Reading edits to a minibinder against an SHSP domain

The starting design is a 67-residue minibinder with a helix and a four-stranded sheet. Its target is an SHSP domain-containing protein from Pyrodictiaceae.

Target sequence: MSVYEDIRRRLERLRERIVREIDQAFSEMEEVMRLSWSPDGSIQPLYTMYEYPDRYIVLVDLAAADTSSLEVKATETRLVIEARLEREVSFSDLYGTSLGRSVTFRHYRHELPLPPDADPSAISVRVRPNKIVEIIIPKRRQ

Starting design: MEEEVKKLAEYLFSNSELAKKAIIIRVKGSSDRWDVELEDEKGTLYVLRVYVRDGEIKRAYAKEIKR

This is the structural model for those sequences.
Amino acid sequence: MSVYEDIRRRLERLRERIVREIDQAFSEMEEVMRLSWSPDGSIQPLYTMYEYPDRYIVLVDLAAADTSSLEVKATETRLVIEARLEREVSFSDLYGTSLGRSVTFRHYRHELPLPPDADPSAISVRVRPNKIVEIIIPKRRQ
Amino acid sequence: MEEEVKKLAEYLFSNSELAKKAIIIRVKGSSDRWDVELEDEKGTLYVLRVYVRDGEIKRAYAKEIKR
């Protein structure tokens, strides 16, 4: 009995920590959303950023996207990636009946801050196999 | 709403290269916010967070959870 209670308490603490880590991972974005939030039916895709001595490489996972619709825009401080989904994602209720229409997800949108040493004027964009979008952002010289 | 966010996650992640072979392990939520947790073969955790207003899904965010 006490061994099972110890294991249960450890699992509960682990789960609580995981929940805090999830909430922390979204906390910065939720702060930005309070300032400029508007519901638009968009999806922020998975992404990762690698730093190299002379450049950044951003990989964006645009699974289910129509990559011919890809748009990449950059400012001195922000990078914006958008692409339409190959098909809209509409929901039905659990009973297989669509009773009124919720907002339909139609596109990916991802906006991320650029590091201050990034040079967005020289970005290059390539669509890799499996709908990975590769964005290479050179660092400023010096 | 649970089934709707689960179907969204299945659609988005089924062919994902960054979250390759990730499967849904948990769906949790309340009136305004739903999390779909996914885990790949390496134990990496991914979350699709879905925001809901007035019973409608308004925006979703996918992230890898760094631990």

The binder's helix lies against target I43, V89, F91 and F105, and the following loop hydrogen-bonds to target D61. Its sheet covers target I22 and F26, while its last strand pairs with the target backbone from G41 to Q44.

All structures and outcomes here are computed predictions, not measurements. Each mutant is built on and compared with the incumbent, the best design so far. Edits always name binder residues.

1. Q: Is F13Y good or bad for predicted binding? A: Bad, by a large margin. Either ring touches target L46 from the helix, but binder Y11 loses its hydrogen bond to the target R87 backbone, and binder L12 leaves target Y108. The added hydroxyl may fit poorly in this nonpolar spot.

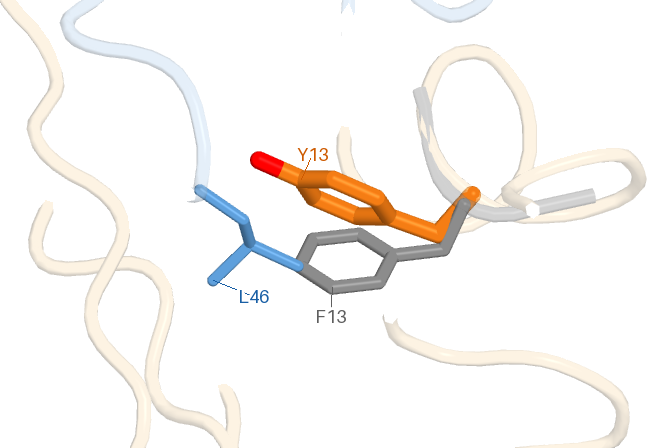
F13Y beside target L46, with the old side chain gray, the new one orange and target residues blue. Each close-up shows one of several predicted models, with close polar atoms joined by dashes; the discussion ignores those that don't recur across predictions.

2. Q: Does E4L leave the binder binding better or worse than the incumbent? A: Far worse, by prediction. The glutamate, early in the helix, rests on target F91. Leucine might seem a natural partner for that ring, yet the mutant cannot be placed reliably, leaving the cause unclear.

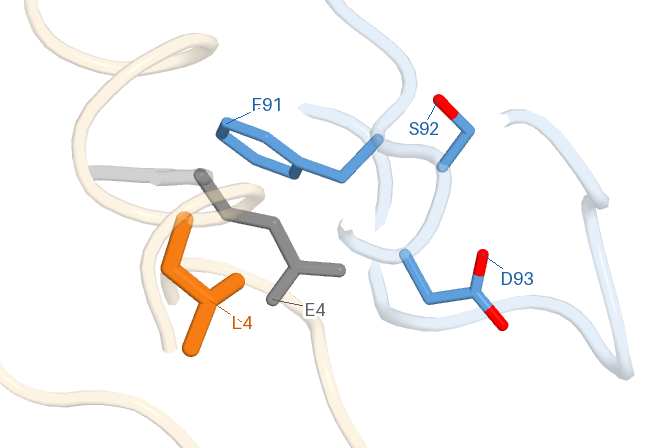
E4L overlaid on the earlier pose, near target F91, S92 and D93.

3. Q: Is N15L/R67Y worth pursuing for binding? A: No, it is predicted to bind far worse. Loop position 15 goes from grazing target A63 to contacting A64, and the terminal residue trades target E21 for L14 and I18. The binder shifts, and its Y11 loses its hold on target A64 and the R87 backbone. Neither edit can be blamed alone.

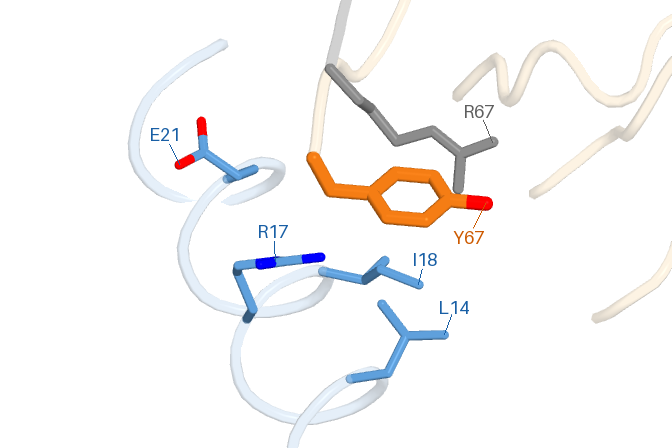
R67Y with target L14, R17, I18 and E21.

4. Q: What's the verdict on R59Y/Y61E? A: Favourable: predicted binding improves, and this mutant becomes the incumbent. In the last strand, position 59 gives up polar bonds to target S38 and D40 to lie against R34, L35 and S38. Position 61 keeps target F26 and Q44, leaves M29 and M33, and forms a salt bridge with R34. That charge pairing plausibly helps, though the edits come together.

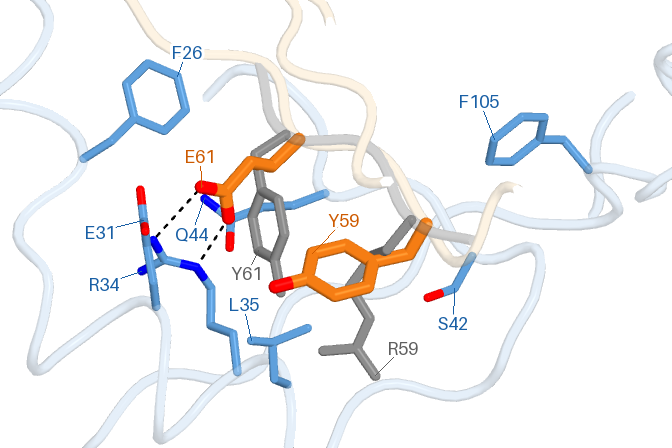
R59Y/Y61E among target F26, R34, L35 and Q44.

5. Q: Does Y51F weaken the interaction? A: Yes, the modelled interaction weakens greatly. In the third strand, the tyrosine touches and hydrogen-bonds to target E31, whereas phenylalanine finds no lasting partner. The hydroxyl probably holds the ring against this polar part of the target.

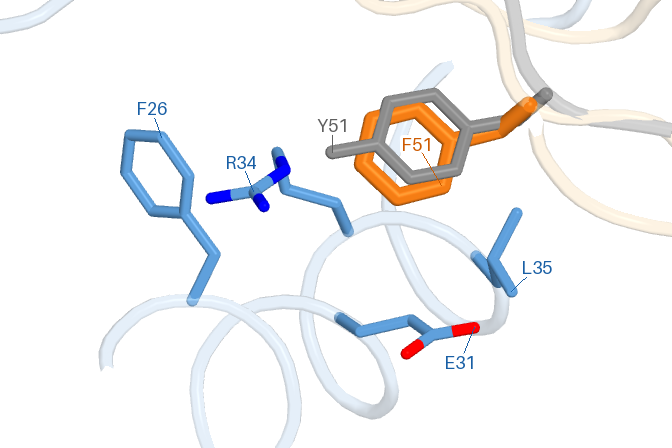
Y51F near target E31, R34 and L35.

6. Q: What is the net effect of R33Y? A: A predicted gain, so it joins R59Y/Y61E in the incumbent. In the second strand, arginine only brushes target D23 and E31, and tyrosine only brushes D23. These faint contacts do not explain the improvement.

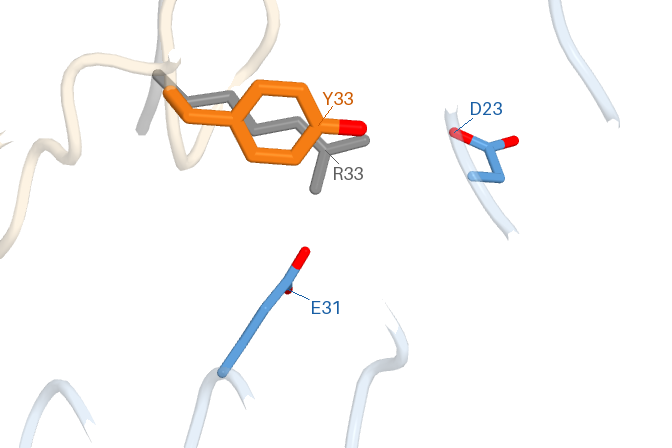
R33Y near target D23 and E31.

7. Q: Is I25V good or bad for predicted binding? A: Neither, and the incumbent stays. Neither side chain at this first-strand position keeps contact with the target, which may be why removing a methyl group matters little.

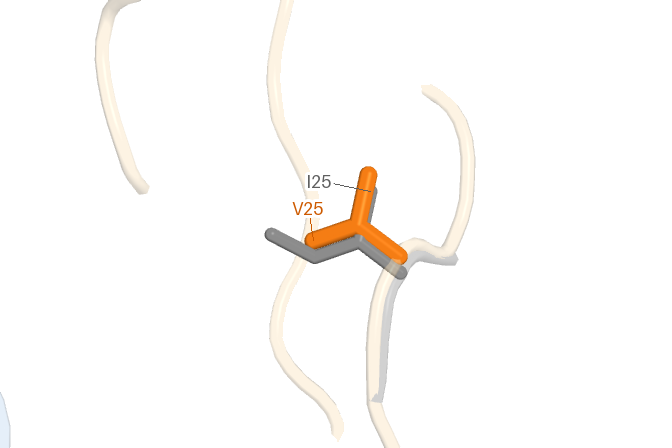
I25V, with no target residue close enough to draw.

8. Q: With Y11E, does the binder hold the target more or less tightly than the incumbent does? A: Far less tightly, as modelled. This helix tyrosine nestles against target A64, R87 and V89 and hydrogen-bonds to the backbones of A64 and R87. The mutant has no dependable pose. Glutamate presumably cannot replace both the ring's broad surface and its hydrogen-bond donor.

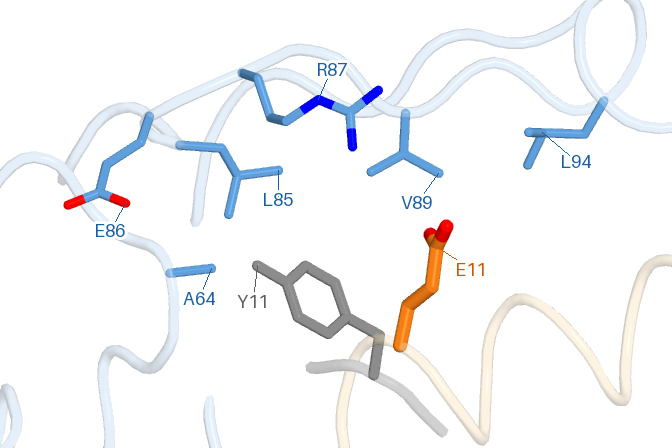
Y11E beside target A64, R87 and V89.

9. Q: Is L12Y/D35N worth pursuing? A: No, predicted binding is worse. In the helix, position 12 leaves target I43, keeps Y108, reaches P45, L46 and A63, and hydrogen-bonds to the L46 and D61 backbones. In the second strand, position 35 loses a faint contact with target I22. The binder shifts, and this mutant alone cannot separate the edits' effects.

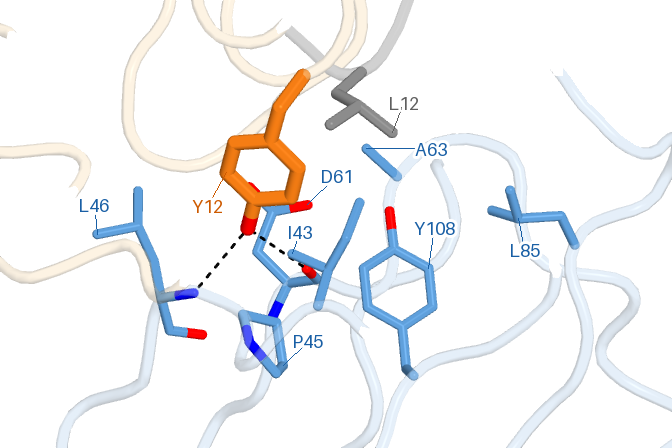
L12Y among target I43, L46, D61 and Y108.

10. Q: What's the verdict on E17K/A60L? A: Unfavourable, with much weaker predicted binding and no reliable pose. Binder E17, in the loop, hydrogen-bonds to target D61 and N130. Binder A60 pairs with the target S42 and Q44 backbones and tucks against I43 and F105. Charge reversal could disturb the loop, or leucine could crowd the paired strands.

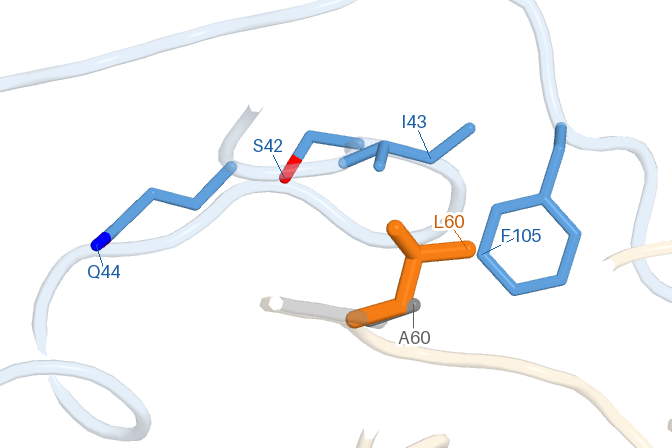
A60L overlaid on the earlier pose, with target S42, I43, Q44 and F105.

11. Q: Does L12M weaken the interaction? A: Yes, the predicted interaction is weaker. Leucine touches target I43 and Y108, while methionine keeps only I43. A slender, flexible chain may fill this space less well than a branched one.

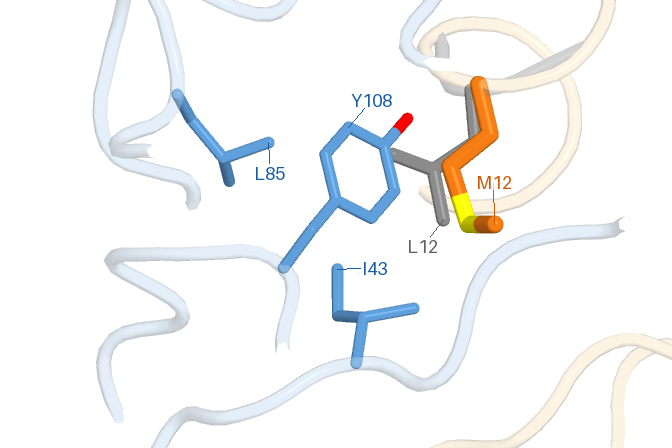
L12M with target I43, L85 and Y108.

12. Q: What is the net effect of L12Y alone? A: No net effect is predicted, so the incumbent stays. Tyrosine again keeps target Y108 and bonds to the L46 and D61 backbones, perhaps offsetting its loss of I43. This implicates D35N in mutant 9, at least in combination with L12Y.

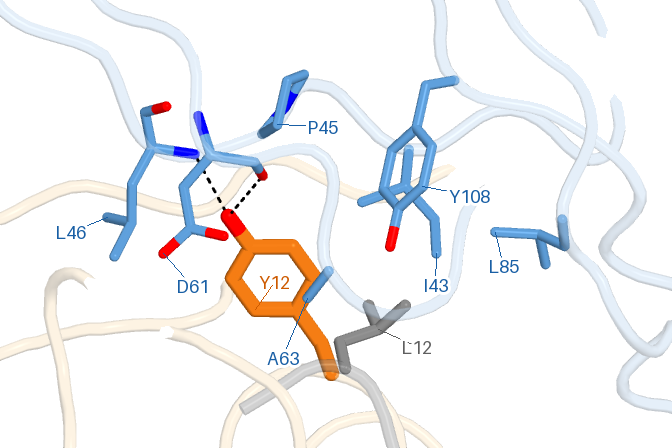
L12Y beside target P45, L46, D61 and Y108.

13. Q: Is N15T good or bad for predicted binding? A: Neither. Both small polar side chains merely skim target A63 from the loop. The binder shifts, with its E4 leaving target F91 and its K7 arriving there, so the changes may balance.

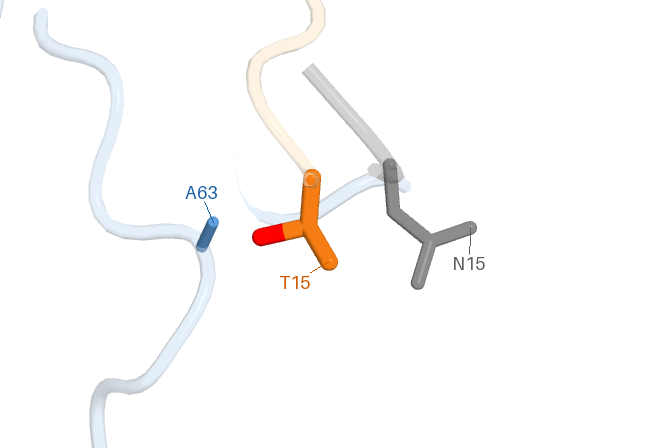
N15T near target A63.

14. Q: Does the Y59R mutant bind better or worse than the incumbent? A: Neither; predicted binding is about equal, and the incumbent keeps Y59. Tyrosine rests on target L35, S38 and S42, while the restored arginine only grazes S38, S42 and F105. The ring seems dispensable, pointing to Y61E as the useful edit in mutant 4, although R33Y is now present too.

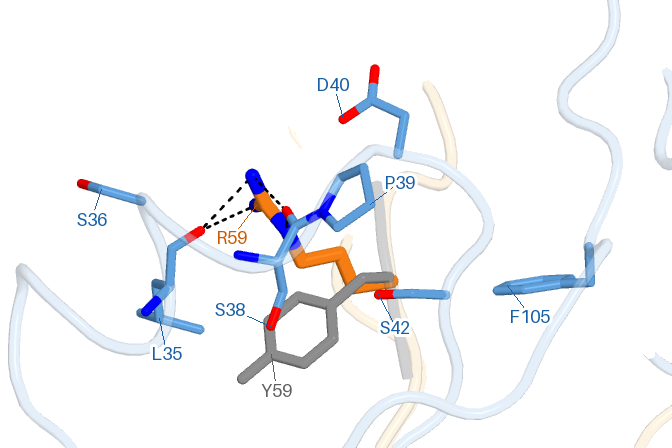
Y59R near target L35, S38, S42 and F105.

15. Q: Is E4F/E37Y worth pursuing? A: No, it is predicted to bind far worse and has no trustworthy pose. Binder E4 touches target F91, and binder E37, in the second strand, touches target I22 and forms a salt bridge with R15. Tyrosine cannot supply that charge, but E4L suggests that replacing E4 could be damaging enough by itself.

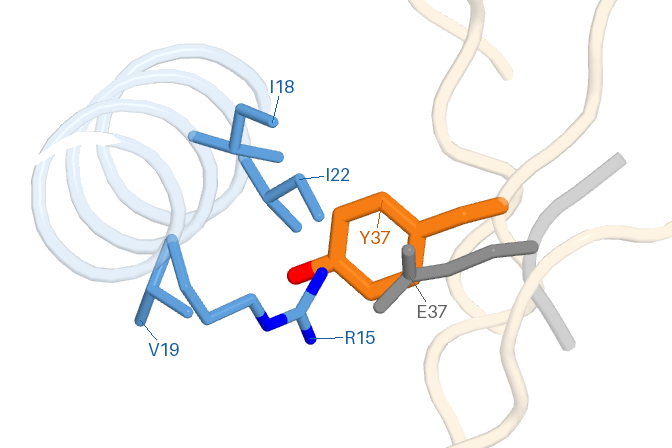
E37Y overlaid on the earlier pose, with target R15, I18, V19 and I22.

16. Q: What's the verdict on R49H? A: Unfavourable, with a large predicted loss. From the third strand, arginine lies on target F26 and forms salt bridges with D23 and E31. Histidine, shorter and mostly uncharged, holds none of these partners. Reach and charge probably both matter, though mutants 7, 12 and 14 lose the E31 bridge without evident cost.

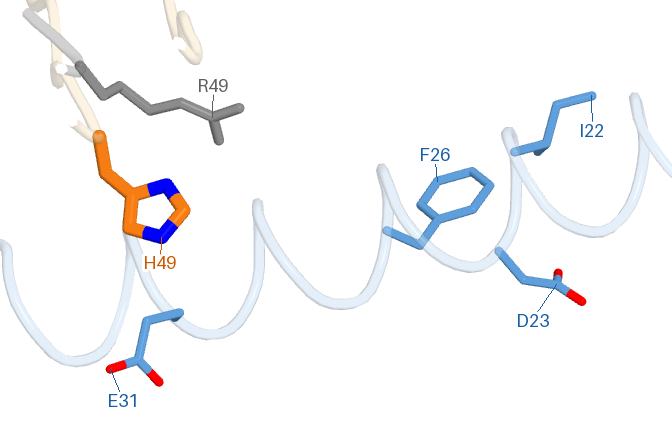
R49H near target D23, F26 and E31.

17. Q: Does L12Y/K58R weaken the interaction? A: No, the modelled interaction is essentially unaffected, and the incumbent stays. Binder Y12 repeats its earlier contacts. In the last strand, arginine preserves lysine's salt bridge with target D40 and backbone pairing with G41, so either positive residue seems to serve.

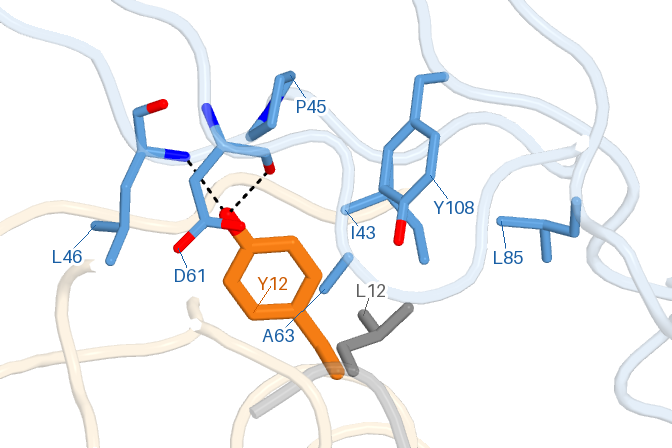
L12Y among target L46, A63, D61 and Y108.

18. Q: What is the net effect of R26L? A: No net effect is predicted. In the first strand, arginine sits against the like-charged target R15, which leucine hardly reaches. Any relief from repulsion may be cancelled by lost contact.

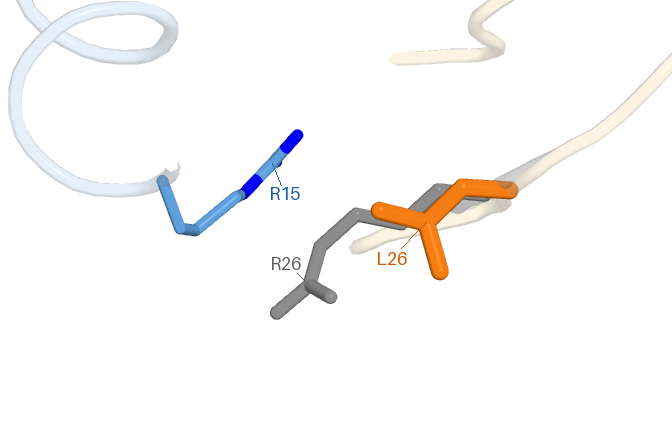
R26L beside target R15.

The best design overall is mutant 6, carrying R33Y/R59Y/Y61E. It has a confidently modelled interface and is predicted to bind better than the start.

Final design: MEEEVKKLAEYLFSNSELAKKAIIIRVKGSSDYWDVELEDEKGTLYVLRVYVRDGEIKYAEAKEIKR

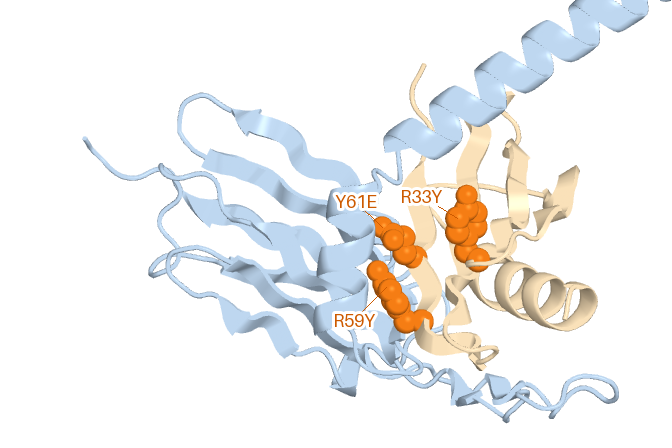
The final complex, with the target pale blue, the binder pale orange and the side chains that differ from the start as orange spheres.

What does this target want from a binder? Along the binder's helix, the predictions favor glutamate at 4, tyrosine at 11 against target A64, R87 and V89, leucine or tyrosine at 12 against target Y108, and phenylalanine at 13 on target L46. On the sheet, they favor a long positive side chain at 49 near target D23, tyrosine at 51 beside target E31, and probably glutamate at 61 opposite target R34. Tyrosine is preferred at 33 for unclear reasons.

The loop bonds to target D61 and the strand pairing with target G41 to Q44 look worth preserving. Binder E17, D35, E37, A60 and R67 change only in paired edits that lose ground, so their individual importance is uncertain. Binder positions 25, 26, 58 and 59 tolerate the substitutions tried, and 15 accepts threonine.

The predictions argue against a hydrophobic residue at 4, glutamate at 11, methionine at 12, histidine at 49, and adding a hydroxyl at 13 or removing it at 51.